User: These are the two sequences, for a DUF5681 domain-containing protein from Gammaproteobacteria and a 93-residue minibinder against it.
Target: MDPRIARAKTPQECESLAKNASDRNEPQLAKAAKKRAVELRALEHGAASDAEREALEAIYAVEEIATQRNGRKTKASRTWQSIARYGILETVERVVGRVKATDGYNELVASGLDEFTFETVVIRHPDLFKPETVERAKERIGARRT
Starting binder: SRLGVTADDLRRFVAGEDEDEGYEILPRLMVALRRQRPGVLALLRRAGISTAEALEAGREVLASPDVASVDFDDPDDDMTAVEIFERQIAALQ

Predicted structure:
């Protein structure tokens, strides 16, 4: 981890670092700082498990992409709605279980943030999800690589 | 263990002076309300915040457009984020 990223204590410090890195034409540092901001936002929840923390990271990653694309703060309101109603892991189950990949999944992959998809959470933690959901995640990830 | 929100977070959330903080705090509050409702009630009382004030602040944050609406379209989900938050707050009583 770059020492400048390691010193950032808040998501806002990471975002400032990312902006400064982009202004200085350091795109790898900017990307790493944005990933750290996502991680810190998930940590602020005090998630009950690694699977829940990783799912929160996926949500914050898609919000970052949407914010960047729209030029203003953007929330995954339907995802947070589902989390409030069903919980984090059931929301992951529901989203991955859809017949088609979501636009959020596709945007994360297109942006090089495929490590931050709900499908990746399912693959890392297969014991927590229905077998059909695990197979759906594997199929989506496999199709991307072919 | 931790609620994911502090009394100061909730004071800033209700004050509404920084929209970015509202966007950052609300998801943590909604998760905390689901996981540990009595802890959230105690925290609101410590912060001097009524449930009505918390509700109105959440409504203001949730009024923003959602350009990431493609996360999923769940046909069984007939409640809006505002309605879910309203139920979470009502359950504190």
């Amino acid at each position: 981890m770059d020492p400048r990223i390691a010193r950032a204590k808040t998501p806002q410090e990471c975002e400032s670092l990312a902006k400064n890195a982009s202004d200085r034409n350091e795109p790898q540092l900017a990307k790493a700082a944005k990933k750290r901001a996502v991680e810190l936002r998930a940590l602020e929840h005090g998630a009950a498990s690694d699977a829940e923390r990783e799912a929160l990271e996926a949500i914050y990653a898609v919000e970052e992409i949407a914010t960047q694309r729209n030029g203003r703060k953007t929330k995954a309101s339907r995802t947070w709605q589902s989390i409030a109603r069903y919980g984090i892991l059931e929301t992951v189950e529901r989203v991955v279980g859809r017949v088609k990949a979501t636009d959020g999944y596709n945007e994360l992959v297109a942006s090089g943030l495929d490590e931050f998809t709900f499908e990746t959470v399912v693959i890392r933690h297969p014991d927590l999800f229905k077998p059909e959901t695990v197979e759906r995640a594997k199929e989506r990830i496999g199709a991307r690589r072919t | 263990s931790r609620l994911g929100v502090t009394a100061d977070d909730l004071r800033r959330f209700v004050a509404g002076e920084d929209e970015d903080e509202g966007y950052e705090i609300l998801p943590r509050l909604m998760v905390a309300l689901r996981r540990q409702r009595p802890g959230v009630l105690a925290l609101l009382r410590r912060a001097g915040i009524s449930t009505a004030e918390a509700l109105e602040a959440g409504r203001e944050v949730l009024a923003s457009p959602d350009v990431a609406s493609v996360d999923f379209d769940d046909p069984d989900d007939d409640m809006t984020a505002v309605e879910i938050f309203e139920r979470q707050i009502a359950a504190l009583q």
Where does the binder sit?

Model: Modelled on the target, it covers a patch running from R41 to E52, through the K73-A76 loop and the helix after it, to R94-V99. Much of that patch is basic: K73, K75, R78, R85, R94 and R98, with acidic E44 and E52 to one side. The binder meets it with helix 2 (D20 to R35), an acidic loop (D66 to M79) and the start of helix 5 (A81, I84). Both the structures and the outcomes we'll discuss are computed, not measured, and real binding may differ.

User: The starting design is the incumbent, then. Is R28->N/V31->I/F72->Y expected to be affinity-enhancing or affinity-reducing?

Model: Expected to be reducing, and by a lot. In the incumbent, the binder's R28 forms a salt bridge with the target's E44, V31 packs against H45, and F72 rests on T79 and V95. The variant has no reliable modelled pose, so its new contacts can't be read. N28 has no charge to offer E44, which may contribute, but three mutations came together and none can be singled out.

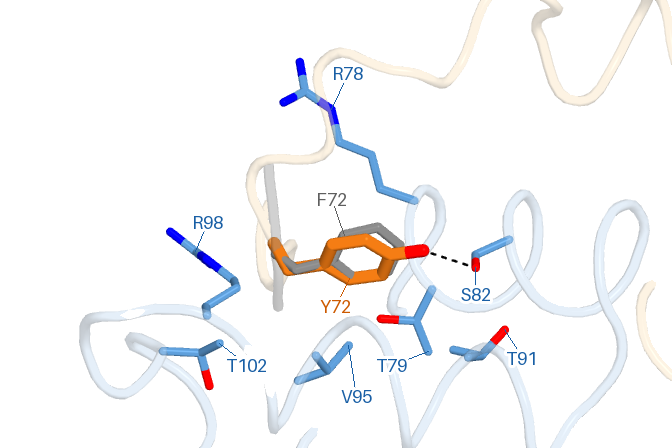
Close-up of F72->Y near target residues T79, V95 and R98, with the old side chain gray, the new one orange and the target blue. Throughout, dashed lines are the polar contacts of just the one model drawn; the description keeps to bonds found in a majority of the models.

User: Does predicted binding survive D66->E/D73->G/D76->N/D78->E intact?

Model: No, it is predicted to weaken greatly, so the incumbent stays. These are all binder loop positions. D78 forms a salt bridge with the target's R85, D73 lies lightly against R78 and R98, D76 does the same with Y86 and R94, and D66 has no steady contact. The model isn't sure where the variant sits. G73 and N76 remove two negative charges beside a basic surface, a plausible but unproven cause.

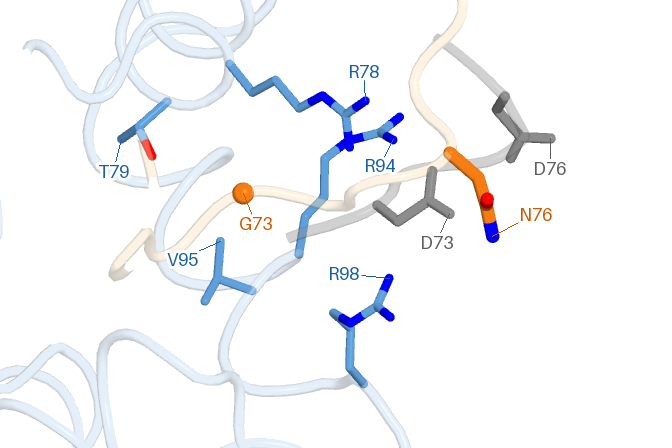
D73->G and D76->N, with the variant laid onto the earlier design's pose, near target residues R78, R94 and R98.

User: What's the predicted binding verdict on D20->E/R28->E/R34->K/D66->N?

Model: Unfavorable: much weaker predicted binding. D20 packs on the target's K73, and R34's side chain hydrogen-bonds to the backbone of A84, R85 and Y86. R28 pairs with E44, so E28 would set two negative charges against each other, perhaps part of the problem. The variant's pose is too uncertain to show more, or to separate the four mutations.

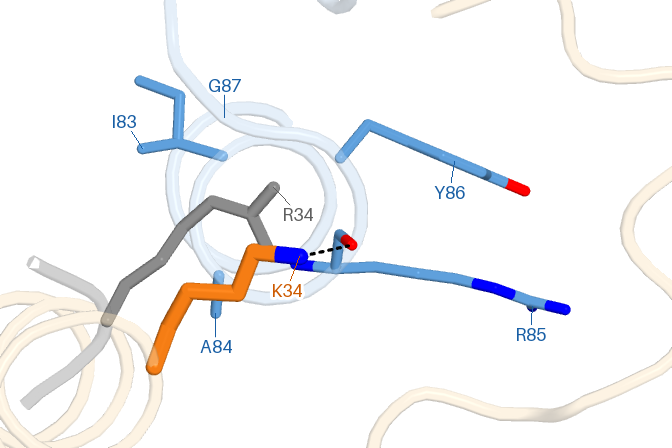
Close-up of R34->K near target residues A84, R85, Y86 and G87.

User: Tell me whether E24->D/M30->P/F72->H is predicted to leave the binder binding better or worse than the incumbent.

Model: Worse, by a wide margin in the predictions. E24 bridges the target's R41 and K73, M30 packs on A84, and F72 sits on T79 and V95. None of the replacements can be placed with confidence. Proline tends to disrupt a helix, and position 30 is within helix 2, so P30 is a reasonable suspect, though not an isolated one.

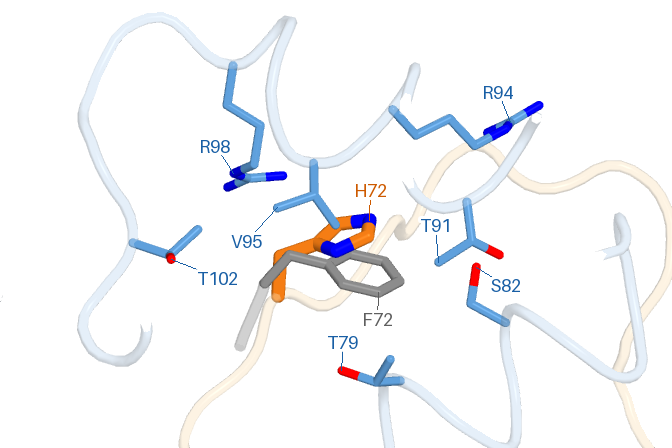
Close-up of F72->H near target residues T79, R94, V95 and R98.

User: How's predicted binding affected by R35->K/D66->L/F72->L?

Model: Negatively, and strongly so in the model. R35's side chain hydrogen-bonds to the backbone of the target's H45 and G46, F72 packs on T79 and V95, and D66 has no steady partner. K35 keeps the positive charge, and the variant yields no dependable pose. The contacts don't reveal which mutation does the damage.

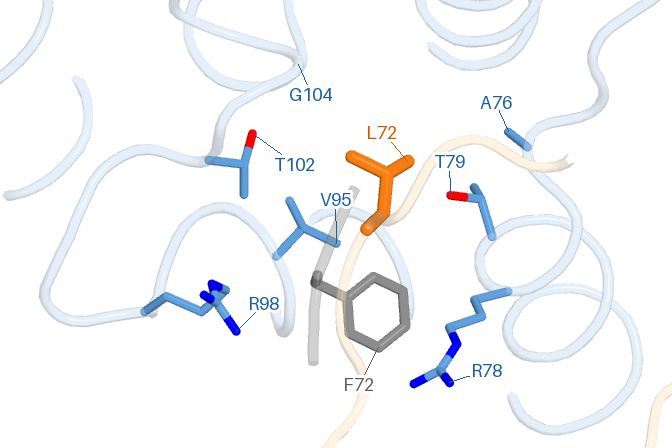
Close-up of F72->L near target residues R78, T79, V95 and R98.

User: Is S69->H something I'd regret ordering, as far as predicted binding goes?

Model: No, it is predicted to improve binding, and H69 is carried forward in a new incumbent. S69, in the binder's loop, has no steady target contact. H69 packs on the target's R78. The likely reason is size: histidine reaches a surface that small serine leaves uncovered. This mutation was made alone, so the predicted gain belongs to it.

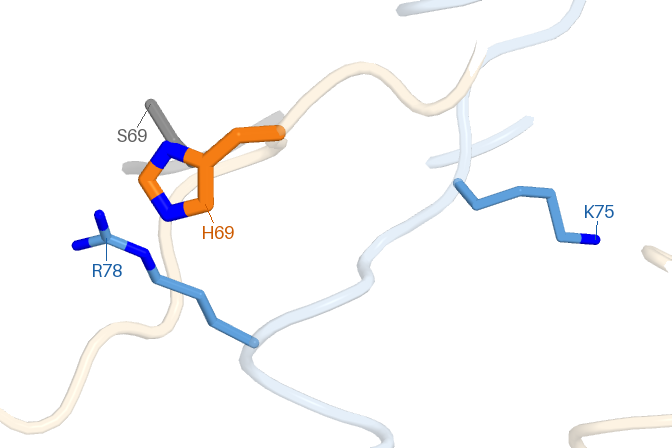
Close-up of S69->H near target residues K75 and R78.

User: Is L3->Q/E24->I/D71->E expected to be affinity-enhancing or affinity-reducing?

Model: Expected to be strongly reducing. The binder's L3 lightly touches the target's H45, and D71 is just as light on D103 and G104. E24 does more, with salt bridges to R41 and K73. I24 can't form those, which may matter, but the variant has no clear modelled pose and the three mutations aren't separated.

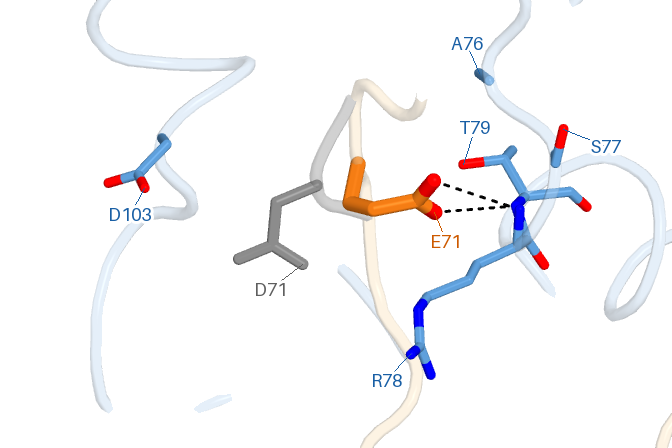
Close-up of D71->E near target residues R78, T79 and D103.

User: Does predicted binding survive P27->Y/V31->Q/R34->I/D71->Y intact?

Model: No, the predicted weakening is large. Three of these sit on helix 2: P27 packs on the target's W80, V31 on H45, and R34 on A84, Y86 and G87, with side-chain hydrogen bonds to the backbone of R85 and Y86. D71, in the loop, contributes little. With no settled pose for the variant, the contacts can't say which change is to blame.

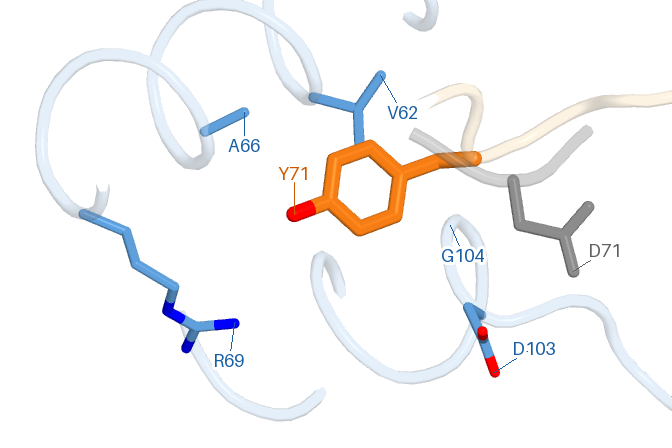
Close-up of D71->Y near target residues V62, A66, D103 and G104.

User: What's the predicted binding verdict on D20->E/M79->L/R87->E?

Model: Favorable: stronger predicted binding, and all three mutations are carried forward. E20 still packs on the target's K73 and adds a salt bridge to it. E87 gains one with R85, where R87 had no steady contact. L79 gives up M79's packing on R85 for a backbone hydrogen bond to R78. There are losses too, including R28's bridge to E44. Added negative charge facing basic residues probably helps, but the three mutations share the credit.

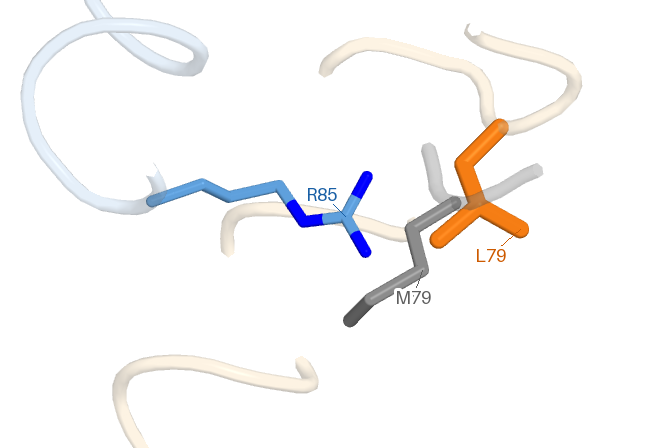
Close-up of M79->L near target residue R85.

User: Tell me whether Y23->K/M30->Q/A68->E/H69->V is predicted to leave the binder binding better or worse than the incumbent.

Model: Better, by prediction, so all four join the incumbent. V69 trades H69's contacts with the target's S77 for packing on V62, A66, T74, K75 and A76. A small nonpolar side chain suits a pocket lined partly by valine and alanine, which may explain some of the gain. Elsewhere, Q30 keeps A84 but loses W80 and Q81, E68 gives up A68's backbone hydrogen bonds with K73 and K75, and K23 touches K75 only lightly, as Y23 did. No single mutation is isolated.

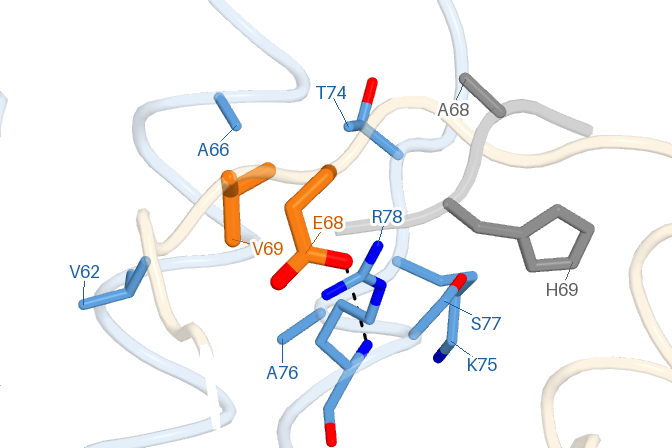
H69->V and A68->E, with the old binder laid onto the new pose, near target residues V62, A66, T74, K75 and A76.

User: How's predicted binding affected by D76->Q?

Model: Negatively, with a large predicted drop from one mutation. In the incumbent, the binder's D76 forms salt bridges with the target's R94 and R98. Q76 has no steady target contact, and packing by V69 on K75 and F72 on V99 is lost as well. Glutamine is polar but uncharged, so the missing negative charge is the likely reason.

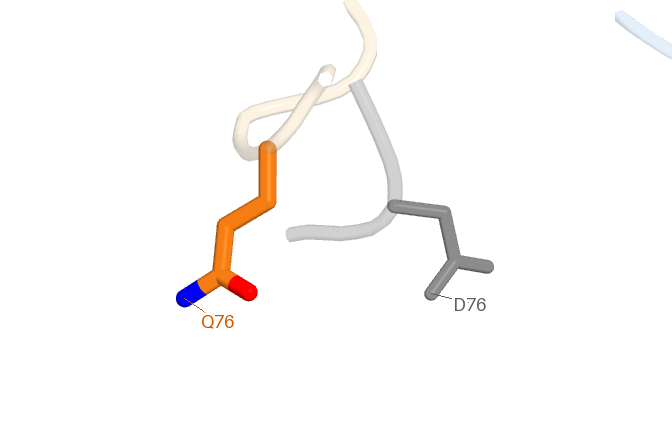
D76->Q, with the old binder laid onto the new pose and no target residue close enough to be drawn.

User: Is E24->D/R34->M/D77->L/I84->Q something I'd regret ordering, as far as predicted binding goes?

Model: Probably; predicted binding gets much worse. E24 bridges the target's R41 and K73, D77 pairs with R85 and hydrogen-bonds to Q81, R34 holds A84 to G87, and I84 packs on Q81, A84 and R85. L77 can't keep the charge pairing, a possible factor. The variant can't be placed reliably, so the four mutations share the blame.

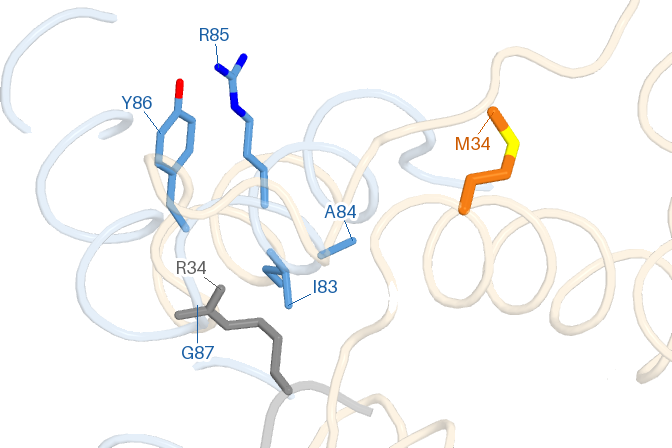
R34->M, with the variant laid onto the earlier design's pose, near target residues A84, R85, Y86 and G87.

User: Is R2->M/E24->R/D66->Y/D71->E expected to be affinity-enhancing or affinity-reducing?

Model: Expected to be reducing, again by a large amount. D66 now packs on the target's K75 and hydrogen-bonds to S77, while R2 and D71 make only slight contact. E24 still bridges R41 and K73. R24 would put a positive charge near those two, which likely hurts, though the pose is unresolved and the mutations are combined.

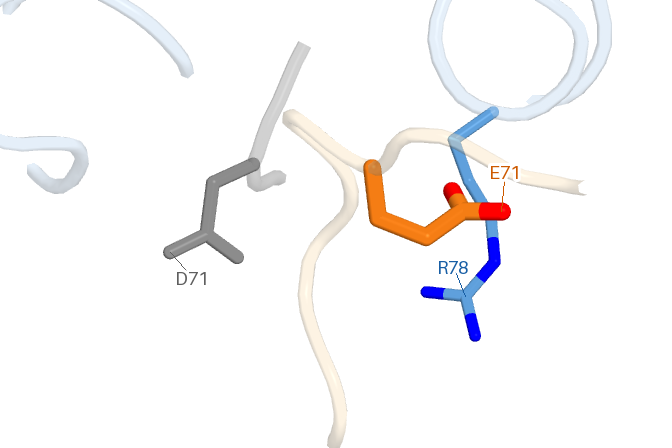
D71->E, with the variant laid onto the earlier design's pose, near target residue R78.

User: Does predicted binding survive G39->A/E68->L/A81->S/Q88->N intact?

Model: No, it is predicted to weaken greatly. That's hard to explain from the contacts: G39 has none that are steady, E68 only brushes the target's K75, S77 and R78, Q88 is equally light on A84, and A81 packs on Q81. The variant's own pose is unclear, so the cause stays open.

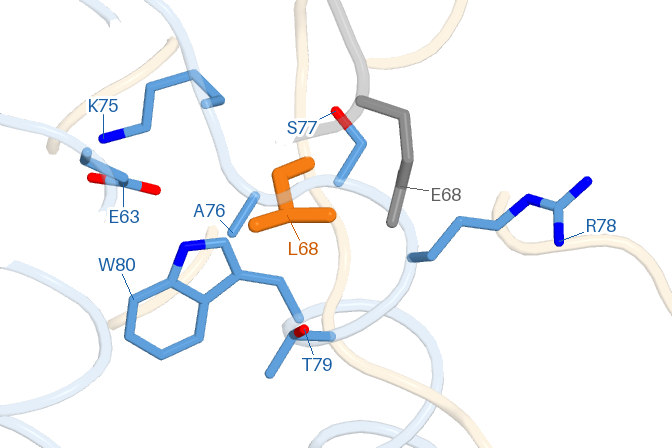
E68->L, with the variant laid onto the earlier design's pose, near target residues K75, S77 and R78.

User: What's the predicted binding verdict on D76->W?

Model: Unfavorable: far weaker predicted binding, from a single mutation. D76 pairs with the target's R94 and R98, and tryptophan, though large, carries no negative charge to replace that. The loss of charge is the likely reason, as it was with Q76, although here the model finds no firm pose to check.

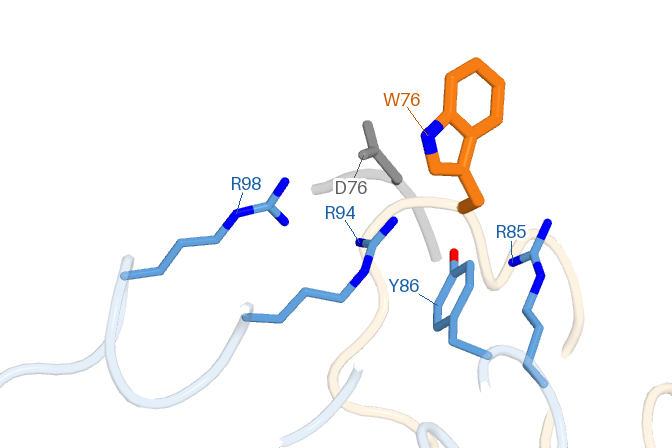
D76->W, with the variant laid onto the earlier design's pose, near target residues R85, Y86, R94 and R98.

User: Tell me whether R35->H/F72->L/D78->R is predicted to leave the binder binding better or worse than the incumbent.

Model: Much worse, according to the predictions. R35 now forms a salt bridge with the target's E52, F72 packs on R78, S82, R94, V95 and V99, and D78 pairs with R85. R78 on the binder would face that arginine with a like charge, a probable contributor. With no trustworthy pose and three mutations at once, it can't be called the sole cause.

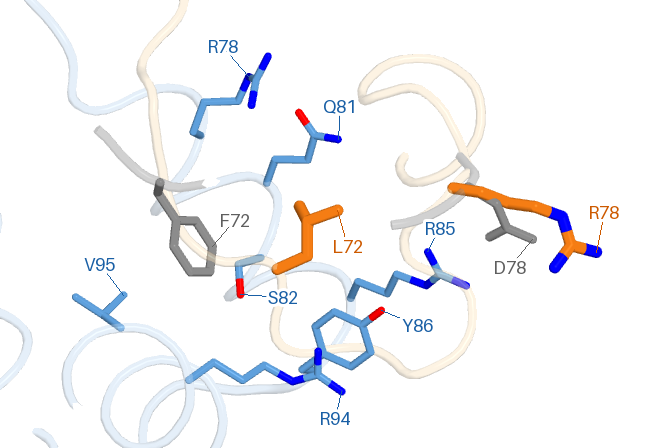
F72->L and D78->R, with the variant laid onto the earlier design's pose, near target residues S82, R85, R94 and V95.

User: How's predicted binding affected by R34->W?

Model: It isn't, really; the prediction is about equal, and the incumbent keeps R34. W34 packs on the target's R85, Y86 and G87, but loses R34's contact with A84 and its side-chain hydrogen bonds to the backbone of R85 and Y86. Tryptophan's broad surface may make up for those bonds.

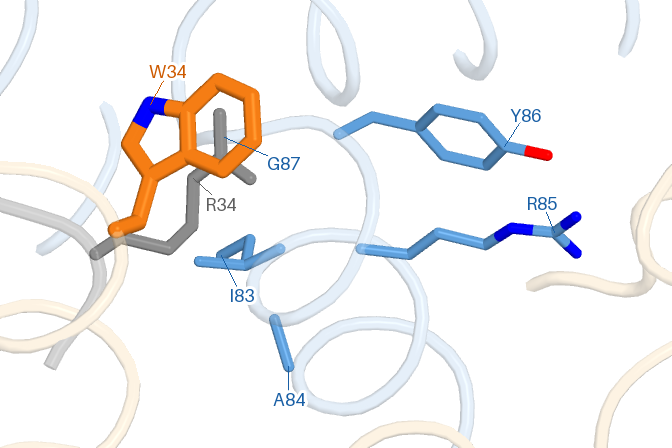
Close-up of R34->W near target residues A84, R85, Y86 and G87.

User: Which design is the overall best, and what does this target want from a binder?

Model: The best is the incumbent with E20, K23, Q30, E68, V69, L79 and E87, predicted to bind far better than the start.
Final binder: SRLGVTADDLRRFVAGEDEEEGKEILPRLQVALRRQRPGVLALLRRAGISTAEALEAGREVLASPDVEVVDFDDPDDDLTAVEIFEEQIAALQ

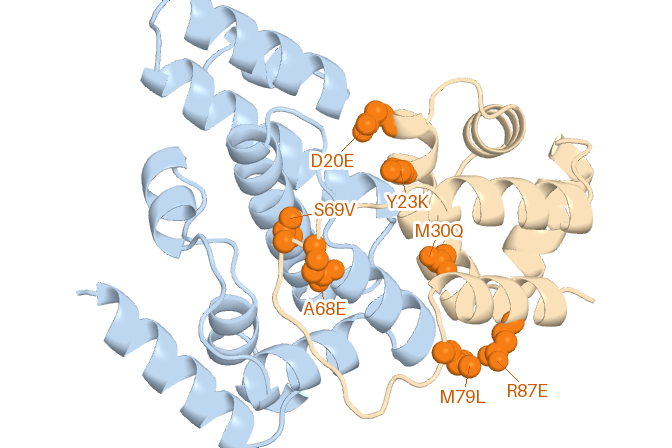
The whole final complex, with the target pale blue, the binder pale orange and the side chains that differ from the start as orange spheres.

Above all, the predictions favor negative charge against the target's basic patch. The clearest case is D76, facing R94 and R98: Q and W each cost a great deal on their own. Glutamate there is untested. D77 and D78 near R85, and E24 between R41 and K73, fit the same pattern, but their replacements failed only in combinations. Position 20 wants an acid by K73; E20 appears in both a weaker and a stronger variant, so its own effect is unsettled.

On the other side of the site, R28 and R35 offer positive charge to E44 and E52, and keeping both looks prudent. Position 69 favors a side chain that packs: H beats S outright, and V arrives with a further predicted gain shared with other mutations. F72 fills a spot by V95 and V99, and every variant replacing it with Y, H or L does far worse, though never alone. Position 34 is more forgiving, since W matches R.

What to avoid, then, is neutralizing D76, placing like charges opposite each other, or putting proline inside helix 2. Only the D76 warning rests on mutations made singly.